Scientist: The target is the phosphocarrier protein HPr from an Acholeplasmataceae bacterium: MRFVVINEKGIHARPAMEIVLYANKFEEEISIEADNRKVDVKSILGLMSLGMYKGQEFTVYVKGPNEEEVMKKIETLLVGNGLAKRI

The starting nanobody, numbered sequentially along its chain, is: QVQLQESGGGLVQAGGSLRLSCAVSGSGVRVKALDWYRQAPGKQRELVASLLSSGNTAYADSVKGRFTITRDNAKNTVYLQMNSLKPEDTAVYYCHAEATGLYDPRRLYKYWGQGTQVTVSS

Computed backbone of the complex, before any changes:
Amino acid sequence: MRFVVINEKGIHARPAMEIVLYANKFEEEISIEADNRKVDVKSILGLMSLGMYKGQEFTVYVKGPNEEEVMKKIETLLVGNGLAKRI
Amino acid sequence: QVQLQESGGGLVQAGGSLRLSCAVSGSGVRVKALDWYRQAPGKQRELVASLLSSGNTAYADSVKGRFTITRDNAKNTVYLQMNSLKPEDTAVYYCHAEATGLYDPRRLYKYWGQGTQVTVSS
Repeated sequence: MRFVVINEKGIHARPAMEIVLYANKFEEEISIEADNRKVDVKSILGLMSLGMYKGQEFTVYVKGPNEEEVMKKIETLLVGNGLAKRI
Repeated sequence: QVQLQESGGGLVQAGGSLRLSCAVSGSGVRVKALDWYRQAPGKQRELVASLLSSGNTAYADSVKGRFTITRDNAKNTVYLQMNSLKPEDTAVYYCHAEATGLYDPRRLYKYWGQGTQVTVSS
């Protein structure tokens, strides 16, 4: 599922910590790929290392038993908090 | 290399408090995040609290308002103050660190402590 960052400050420390906490609730593997770099969303330094700014396109991957349900929950988190929109 | 050593676990009655400690030692990396995880029997390990070197903190919803993560830089020790404990807080608690290389901030390192048992009786 592809997204673009719409938050003015990008995915900085505060939104990154919230994403990491949420992702850590699920047993599924959750990854983000941007600019040919793919990182584990359950790692705070991993996620912050992408340096995602407003306008950055990225792809979310979910692998596991409930991957479709977890993907929708991640979308709701990103969109519902005004961090990204689906493209 | 970083070494993490947890202490302060034990048996406590519901409603009680404990403070966990994690002594941080070692060199060769820049520690940027210090976290507490927990793993209850038959469950996967979950992130409970996180503290960035910038001072930002975040907590799992299940512990917000009850748990506080802090650091004593002089002692190089991270604490988890756990108040209003519930039986569902029973778990092995792990200290965790994320770090970057001293000269390469894109090199990421993760370190785990061996864990300390917390048991909350009803």

All structures here are computed rather than measured, as is every verdict on whether a mutation helps binding, hurts it or leaves it alone.

What does L52R do in the nanobody's CDR2?

Colleague: It is predicted to destabilize the complex severely. L52 lies against the target's M17 and I44, and with arginine there is no reliable pose. Burying a charge among those nonpolar side chains may be costly in these surroundings. We keep the starting design.

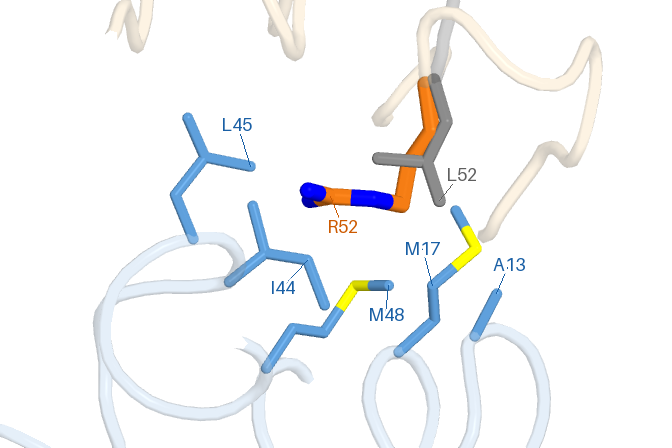
L52R overlaid on the earlier pose near target M17 and I44, with the old side chain gray, the new one orange and target residues blue. These views use one predicted model apiece and draw its polar contacts as dashes; only those that persist from model to model count as bonds in the text.

Scientist: And S50I, also in CDR2?

Colleague: That is predicted to stabilize the complex greatly. Serine only grazes the target's M17, whereas isoleucine nestles against both M17 and L21. A branched hydrocarbon probably covers this greasy helical surface much better than a small hydroxyl side chain. This variant becomes the running best.

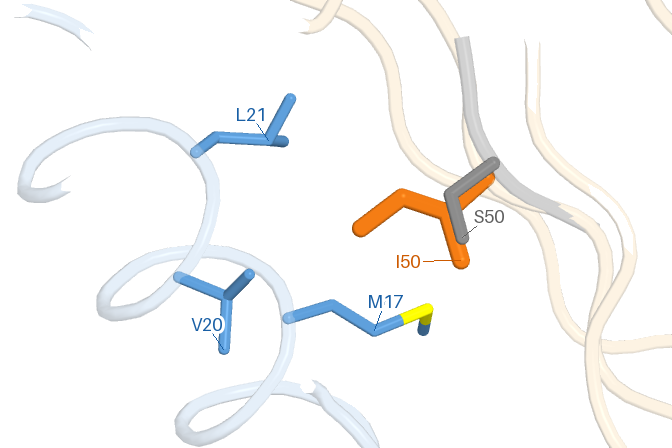
S50I beside target M17, V20 and L21.

Scientist: What about A33V+N56L+A58Y+A99L, spread over all three CDRs?

Colleague: A large destabilization is predicted, and the variant is dropped. In the running best, N56 and A58 rest on the target's M17, while A33 skims its I44 and A99 its L45. The variant has no dependable pose. The added bulk might crowd the interface, but no single mutation can be blamed.

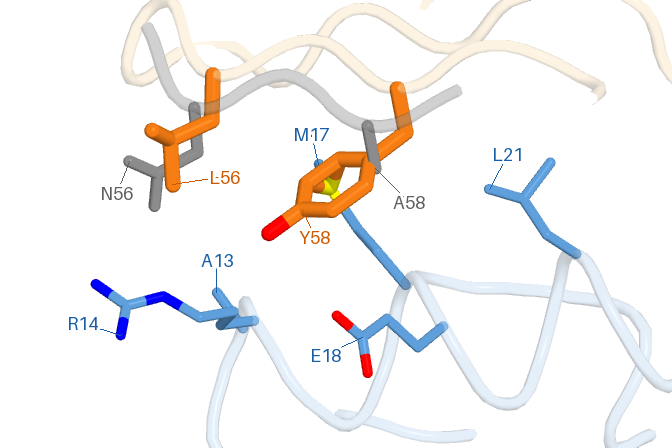
A58Y and N56L near target R14, M17 and L21.

Scientist: How does L108F in CDR3 fare?

Colleague: It is predicted to leave stability about unchanged. Like leucine, phenylalanine sits on the target's L45, and the ring also reaches S49. The binder's T100 picks up L45 too. The broader contact brings no clear gain, so the running best keeps leucine.

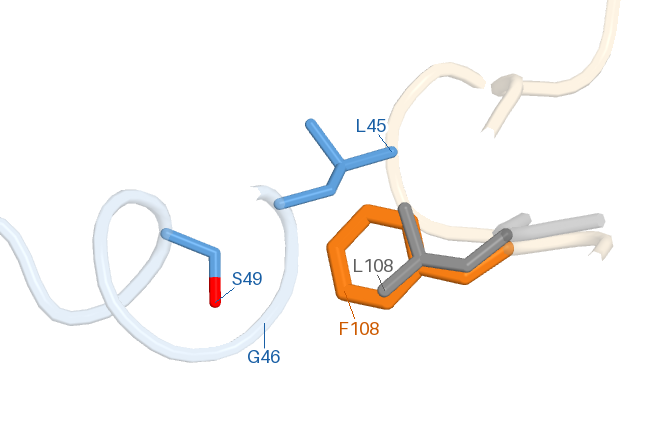
L108F with target L45, G46 and S49.

Scientist: Suppose we make A33R+T57I+Y59L+L108I?

Colleague: The prediction is a much less stable complex, with no convincing pose. Beforehand, the backbone of T57 hydrogen-bonds to the target's R14 and L108 covers its L45, while A33 and Y59 only brush its I44 and L21, respectively. A charge beside I44 or altered packing on L45 could be responsible, but the effects can't be separated. None is kept.

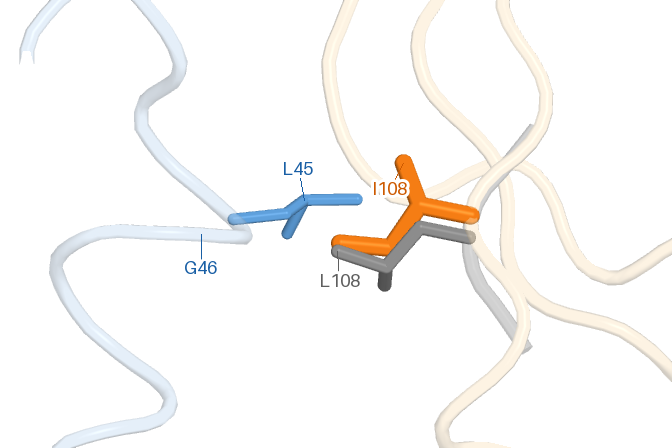
L108I next to target L45 and G46.

Scientist: What does L52R do with I50 in place?

Colleague: It is again predicted to destabilize the complex sharply. The leucine's contacts with the target's M17 and I44 give way to an uncertain pose, so I50 alone evidently doesn't accommodate the arginine. The running best still carries only S50I.

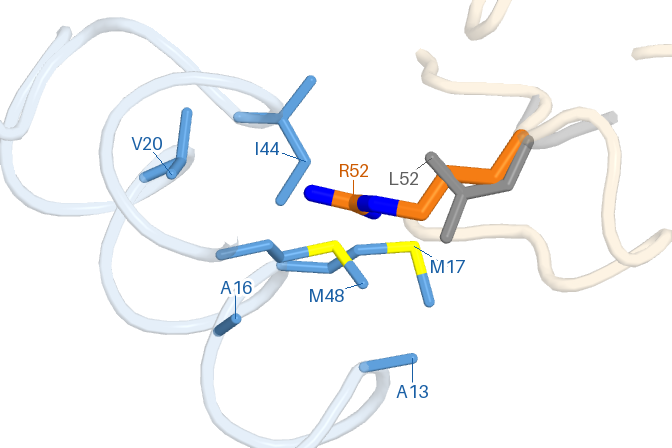
L52R overlaid on the earlier pose, near target M17, V20 and I44.

Scientist: And L52R+S54E+N56D+L108F?

Colleague: Together they are predicted to stabilize the complex, and all four enter the running best. R52 now lies along the target's A13, M17 and I44, presumably using its hydrocarbon stem. D56 keeps the asparagine's contact with M17, and position 54 has no lasting target contact before or after. F108 spans the target's L45, G46 and S49, while the binder's I50 gains V20 and its T100 gains L45.

The new acidic residues may offset the arginine's charge, or F108 may steady the pose, but those are inferences. The credit belongs to the combination.

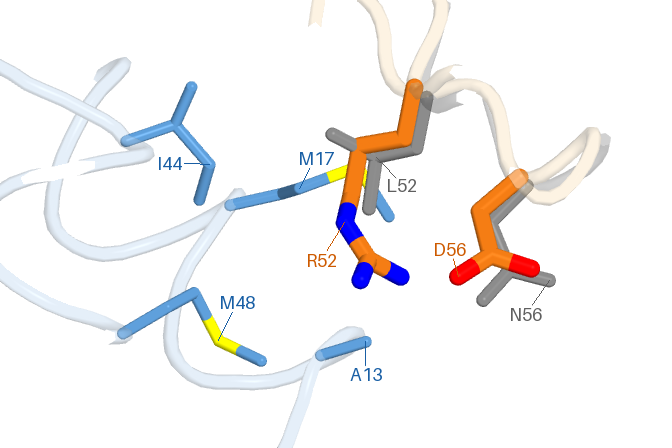
L52R and N56D with target A13, M17, I44 and M48.

Scientist: What happens with K32I+A33V in CDR1?

Colleague: This pair is predicted to destabilize the complex. I32 touches the target's L45 as lysine does, and V33 makes fuller contact with its I44 than alanine. Elsewhere, though, the binder's R52 trades I44 for M48, I50 trades V20 for I44, and F108 loses G46. The branched side chains seem to shift their neighbours unfavorably, so we leave them out.

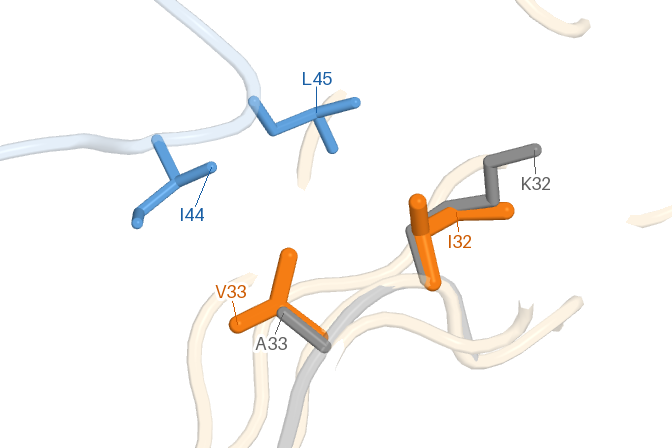
K32I and A33V beside target I44 and L45.

Scientist: How about A58D+K110R, in CDR2 and CDR3?

Colleague: Lower stability is predicted for the complex, so the running best stands. D58 retains the alanine's contact with the target's M17, adds L21 and forms a salt bridge with R14. R110 preserves the lysine's salt bridge to the target's D40. These contacts don't explain the loss, though stripping water from an aspartate beside nonpolar residues might cost more than its salt bridge returns.

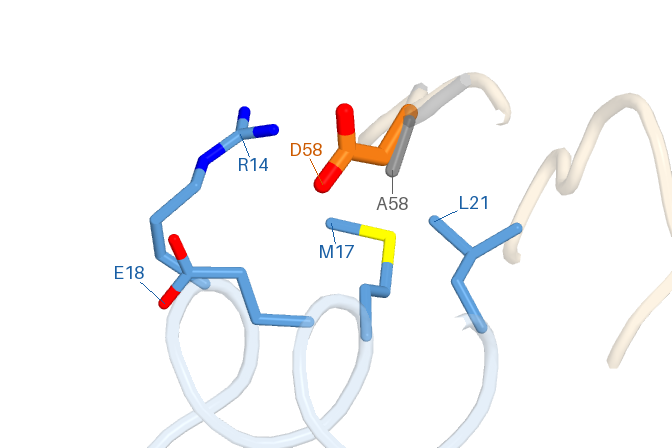
A58D among target R14, M17, E18 and L21.

Scientist: What comes of A33N+R107K, in CDR1 and CDR3?

Colleague: The variant is predicted to stabilize the complex and becomes the running best. Asparagine settles against the target's I44, which alanine hardly reaches. Neither arginine nor lysine at 107 holds a steady target contact. A better fit at 33 is plausible, but valine also reaches I44 in a less favorable variant, and R107K could contribute indirectly.

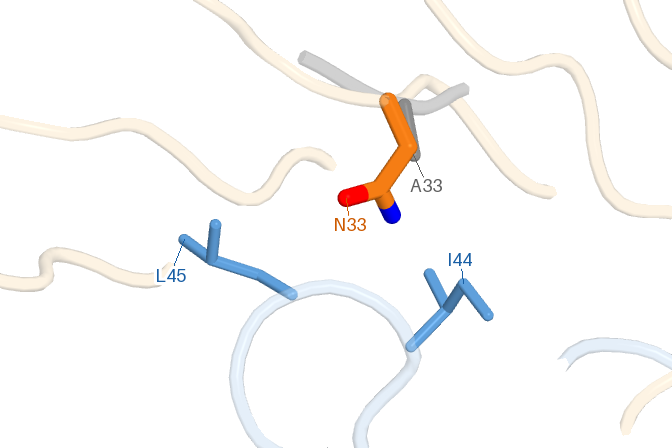
A33N with target I44 and L45.

Scientist: And N33Y+T57S, in CDR1 and CDR2?

Colleague: These are predicted to destabilize the complex substantially. Tyrosine extends beyond the target's I44 to M17 and L45, and S57 keeps the backbone hydrogen bond to its R14. However, the binder's R52 loses M17 and I44, and K110 loses its salt bridge to the target's D40. The ring probably competes with R52 for space, though T57S may contribute. Both are discarded.

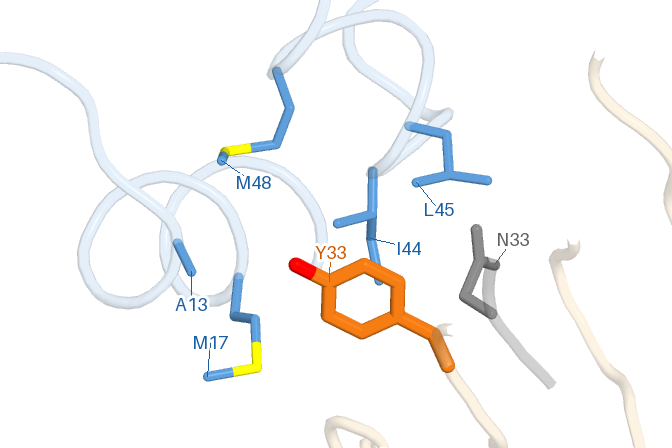
N33Y near target M17, I44 and L45.

Scientist: What if we restore serine with I50S?

Colleague: The complex is predicted to be far less stable. Isoleucine's packing against the target's M17 and L21 shrinks to glancing contact with M17 and I44. This mirrors S50I and supports the need for a nonpolar side chain filling that space. I50 stays.

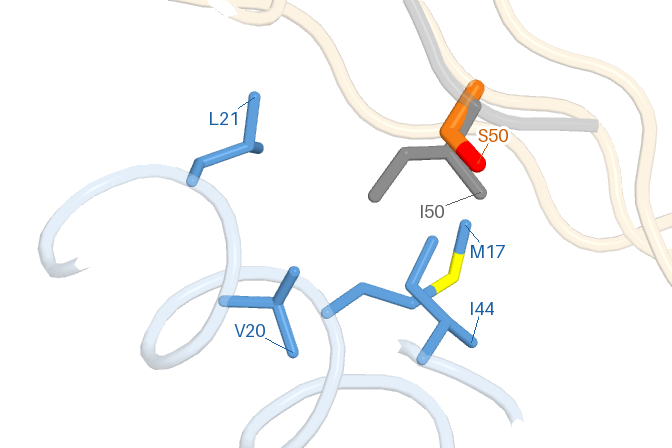
I50S with target M17, V20, L21 and I44.

Scientist: What is the outcome for K32G+I50R+R52D+F108I?

Colleague: It is predicted to destabilize the complex heavily, leaving no credible pose. Glycine removes the side chain resting on the target's L45, and F108I takes away the ring over L45 and S49. I50R puts a charge against its M17 and L21, and R52D shortens and reverses the charge of the residue on M17 and I44. Any of these could hurt, and none is carried forward.

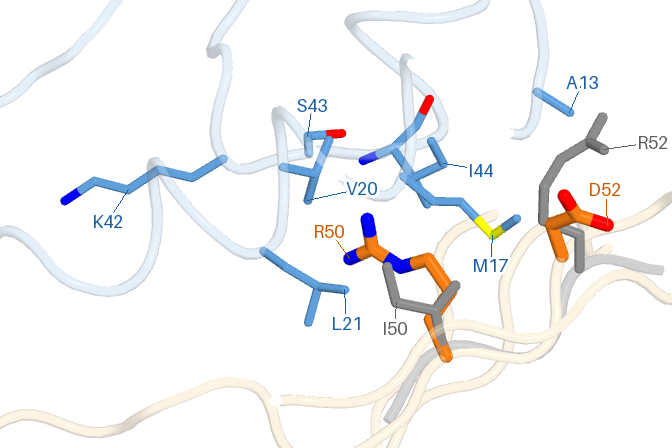
I50R and R52D overlaid on the earlier pose, near target M17, L21 and I44.

Scientist: How does the reversion F108L behave?

Colleague: Strong destabilization is predicted, so phenylalanine remains. F108 covers the target's L45 and S49, and with leucine the model finds no trustworthy pose. The two are about equivalent earlier, so the ring apparently matters in the context of the later mutations, perhaps by steadying the pose that holds R52.

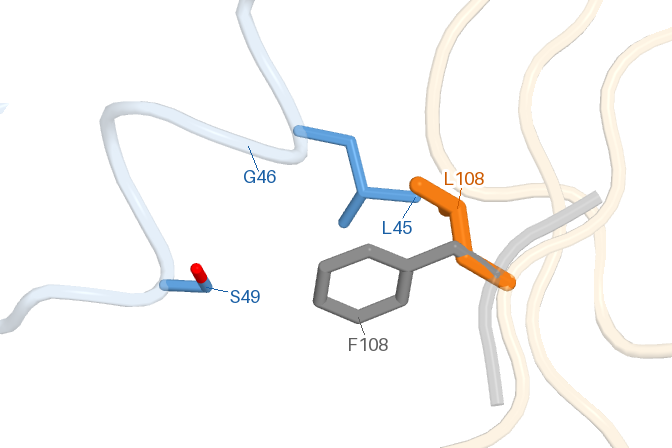
F108L overlaid on the earlier pose, beside target L45, G46 and S49.

Scientist: And D56N+T57N in CDR2?

Colleague: They are predicted to destabilize the complex markedly and aren't adopted. D56 rests on the target's M17 and the T57 backbone bonds to its R14, but the variant's placement is unresolved. Losing a negative charge near the binder's R52 might matter, as might a change in loop shape from T57N.

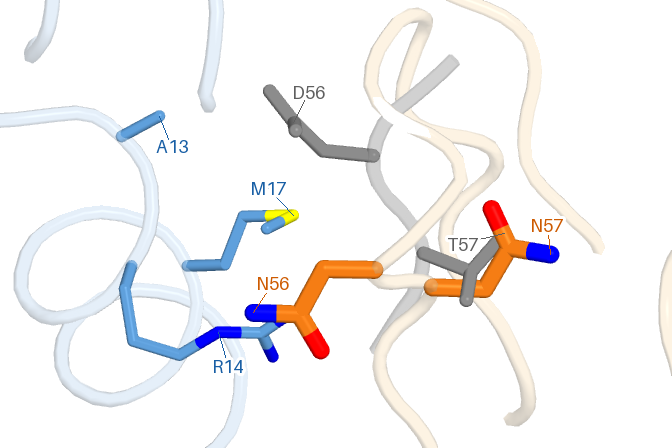
D56N and T57N overlaid on the earlier pose, near target A13, R14 and M17.

Scientist: What does E98Q do in CDR3?

Colleague: It is predicted to destabilize the complex drastically, with no well-defined pose. E98 hydrogen-bonds to the target's S43 and to the backbone of I44 and L45, and also lies against S43 and L45. Glutamine is nearly the same size, but it is neutral and swaps an accepting oxygen for a donor group. The site probably needs a carboxylate to receive those bonds, so E98 is retained.

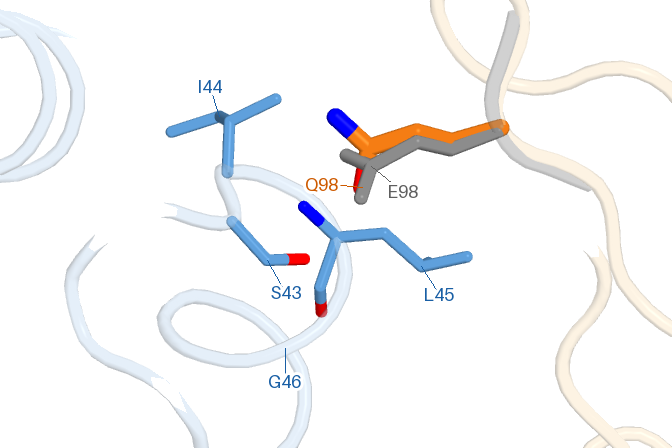
E98Q overlaid on the earlier pose, with target S43, I44 and L45.

Scientist: And K32W in CDR1?

Colleague: A steep loss of stability is predicted, and lysine stays. K32 leans on the target's L45, whereas the tryptophan variant can't be placed with confidence. A rigid indole may not fit where a slender, flexible chain does.

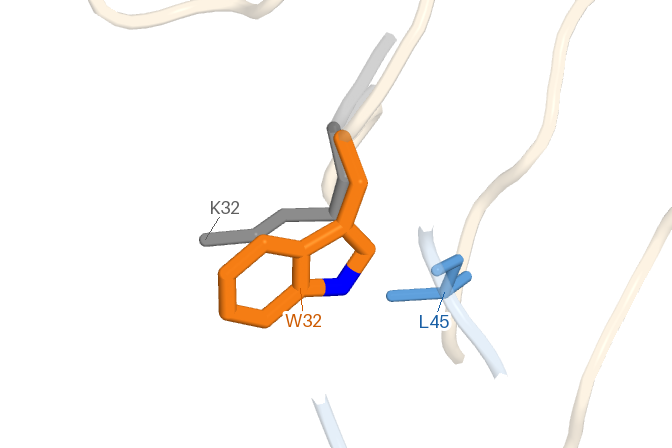
K32W overlaid on the earlier pose, beside target L45.

Scientist: Which design comes out best overall?

Colleague: The one carrying A33N+S50I+L52R+S54E+N56D+R107K+L108F. It is predicted to form a far more stable complex than the starting design, with a confidently modelled interface.

Its sequence is: QVQLQESGGGLVQAGGSLRLSCAVSGSGVRVKNLDWYRQAPGKQRELVAILRSEGDTAYADSVKGRFTITRDNAKNTVYLQMNSLKPEDTAVYYCHAEATGLYDPRKFYKYWGQGTQVTVSS

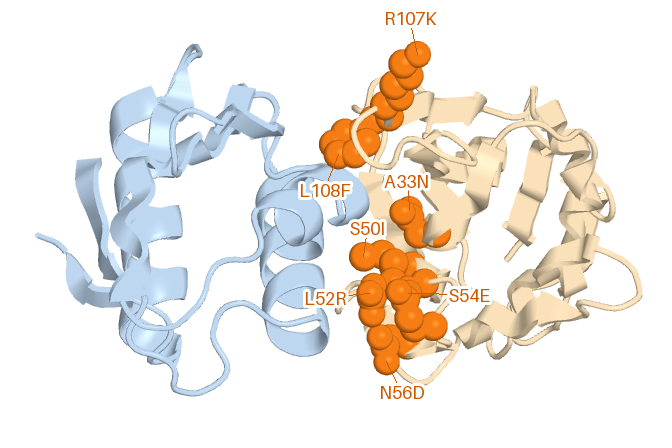
The whole final complex, with the target pale blue, the binder pale orange and side chains that differ from the start as orange spheres.

Scientist: So what does this target want from a binder?

Colleague: The predictions favor close-fitting cover for its nonpolar patches at M17 and L21 and at I44 and L45. On the binder, that means isoleucine at 50, a slender lysine at 32 and, in the final context, phenylalanine at 108, with the framework's L47 on the target's L21 and N24. Modest side chains, N33 and A58, suit the neighbouring spaces. R52 is favored only in company, arriving with E54, D56 and F108.

On the polar side, they favor a carboxylate at binder position 98, facing the target's S43 and the adjoining backbone. The best design also keeps K110 paired with the target's D40 and the T57 backbone bonded to its R14.

They argue against serine at 50, glutamine at 98, tryptophan at 32 and arginine at 52 without its partners. Large residues at 33 and aspartate at 58 also look unfavorable, though only in combinations. Extra contacts alone don't ensure a predicted gain, especially when they displace existing ones.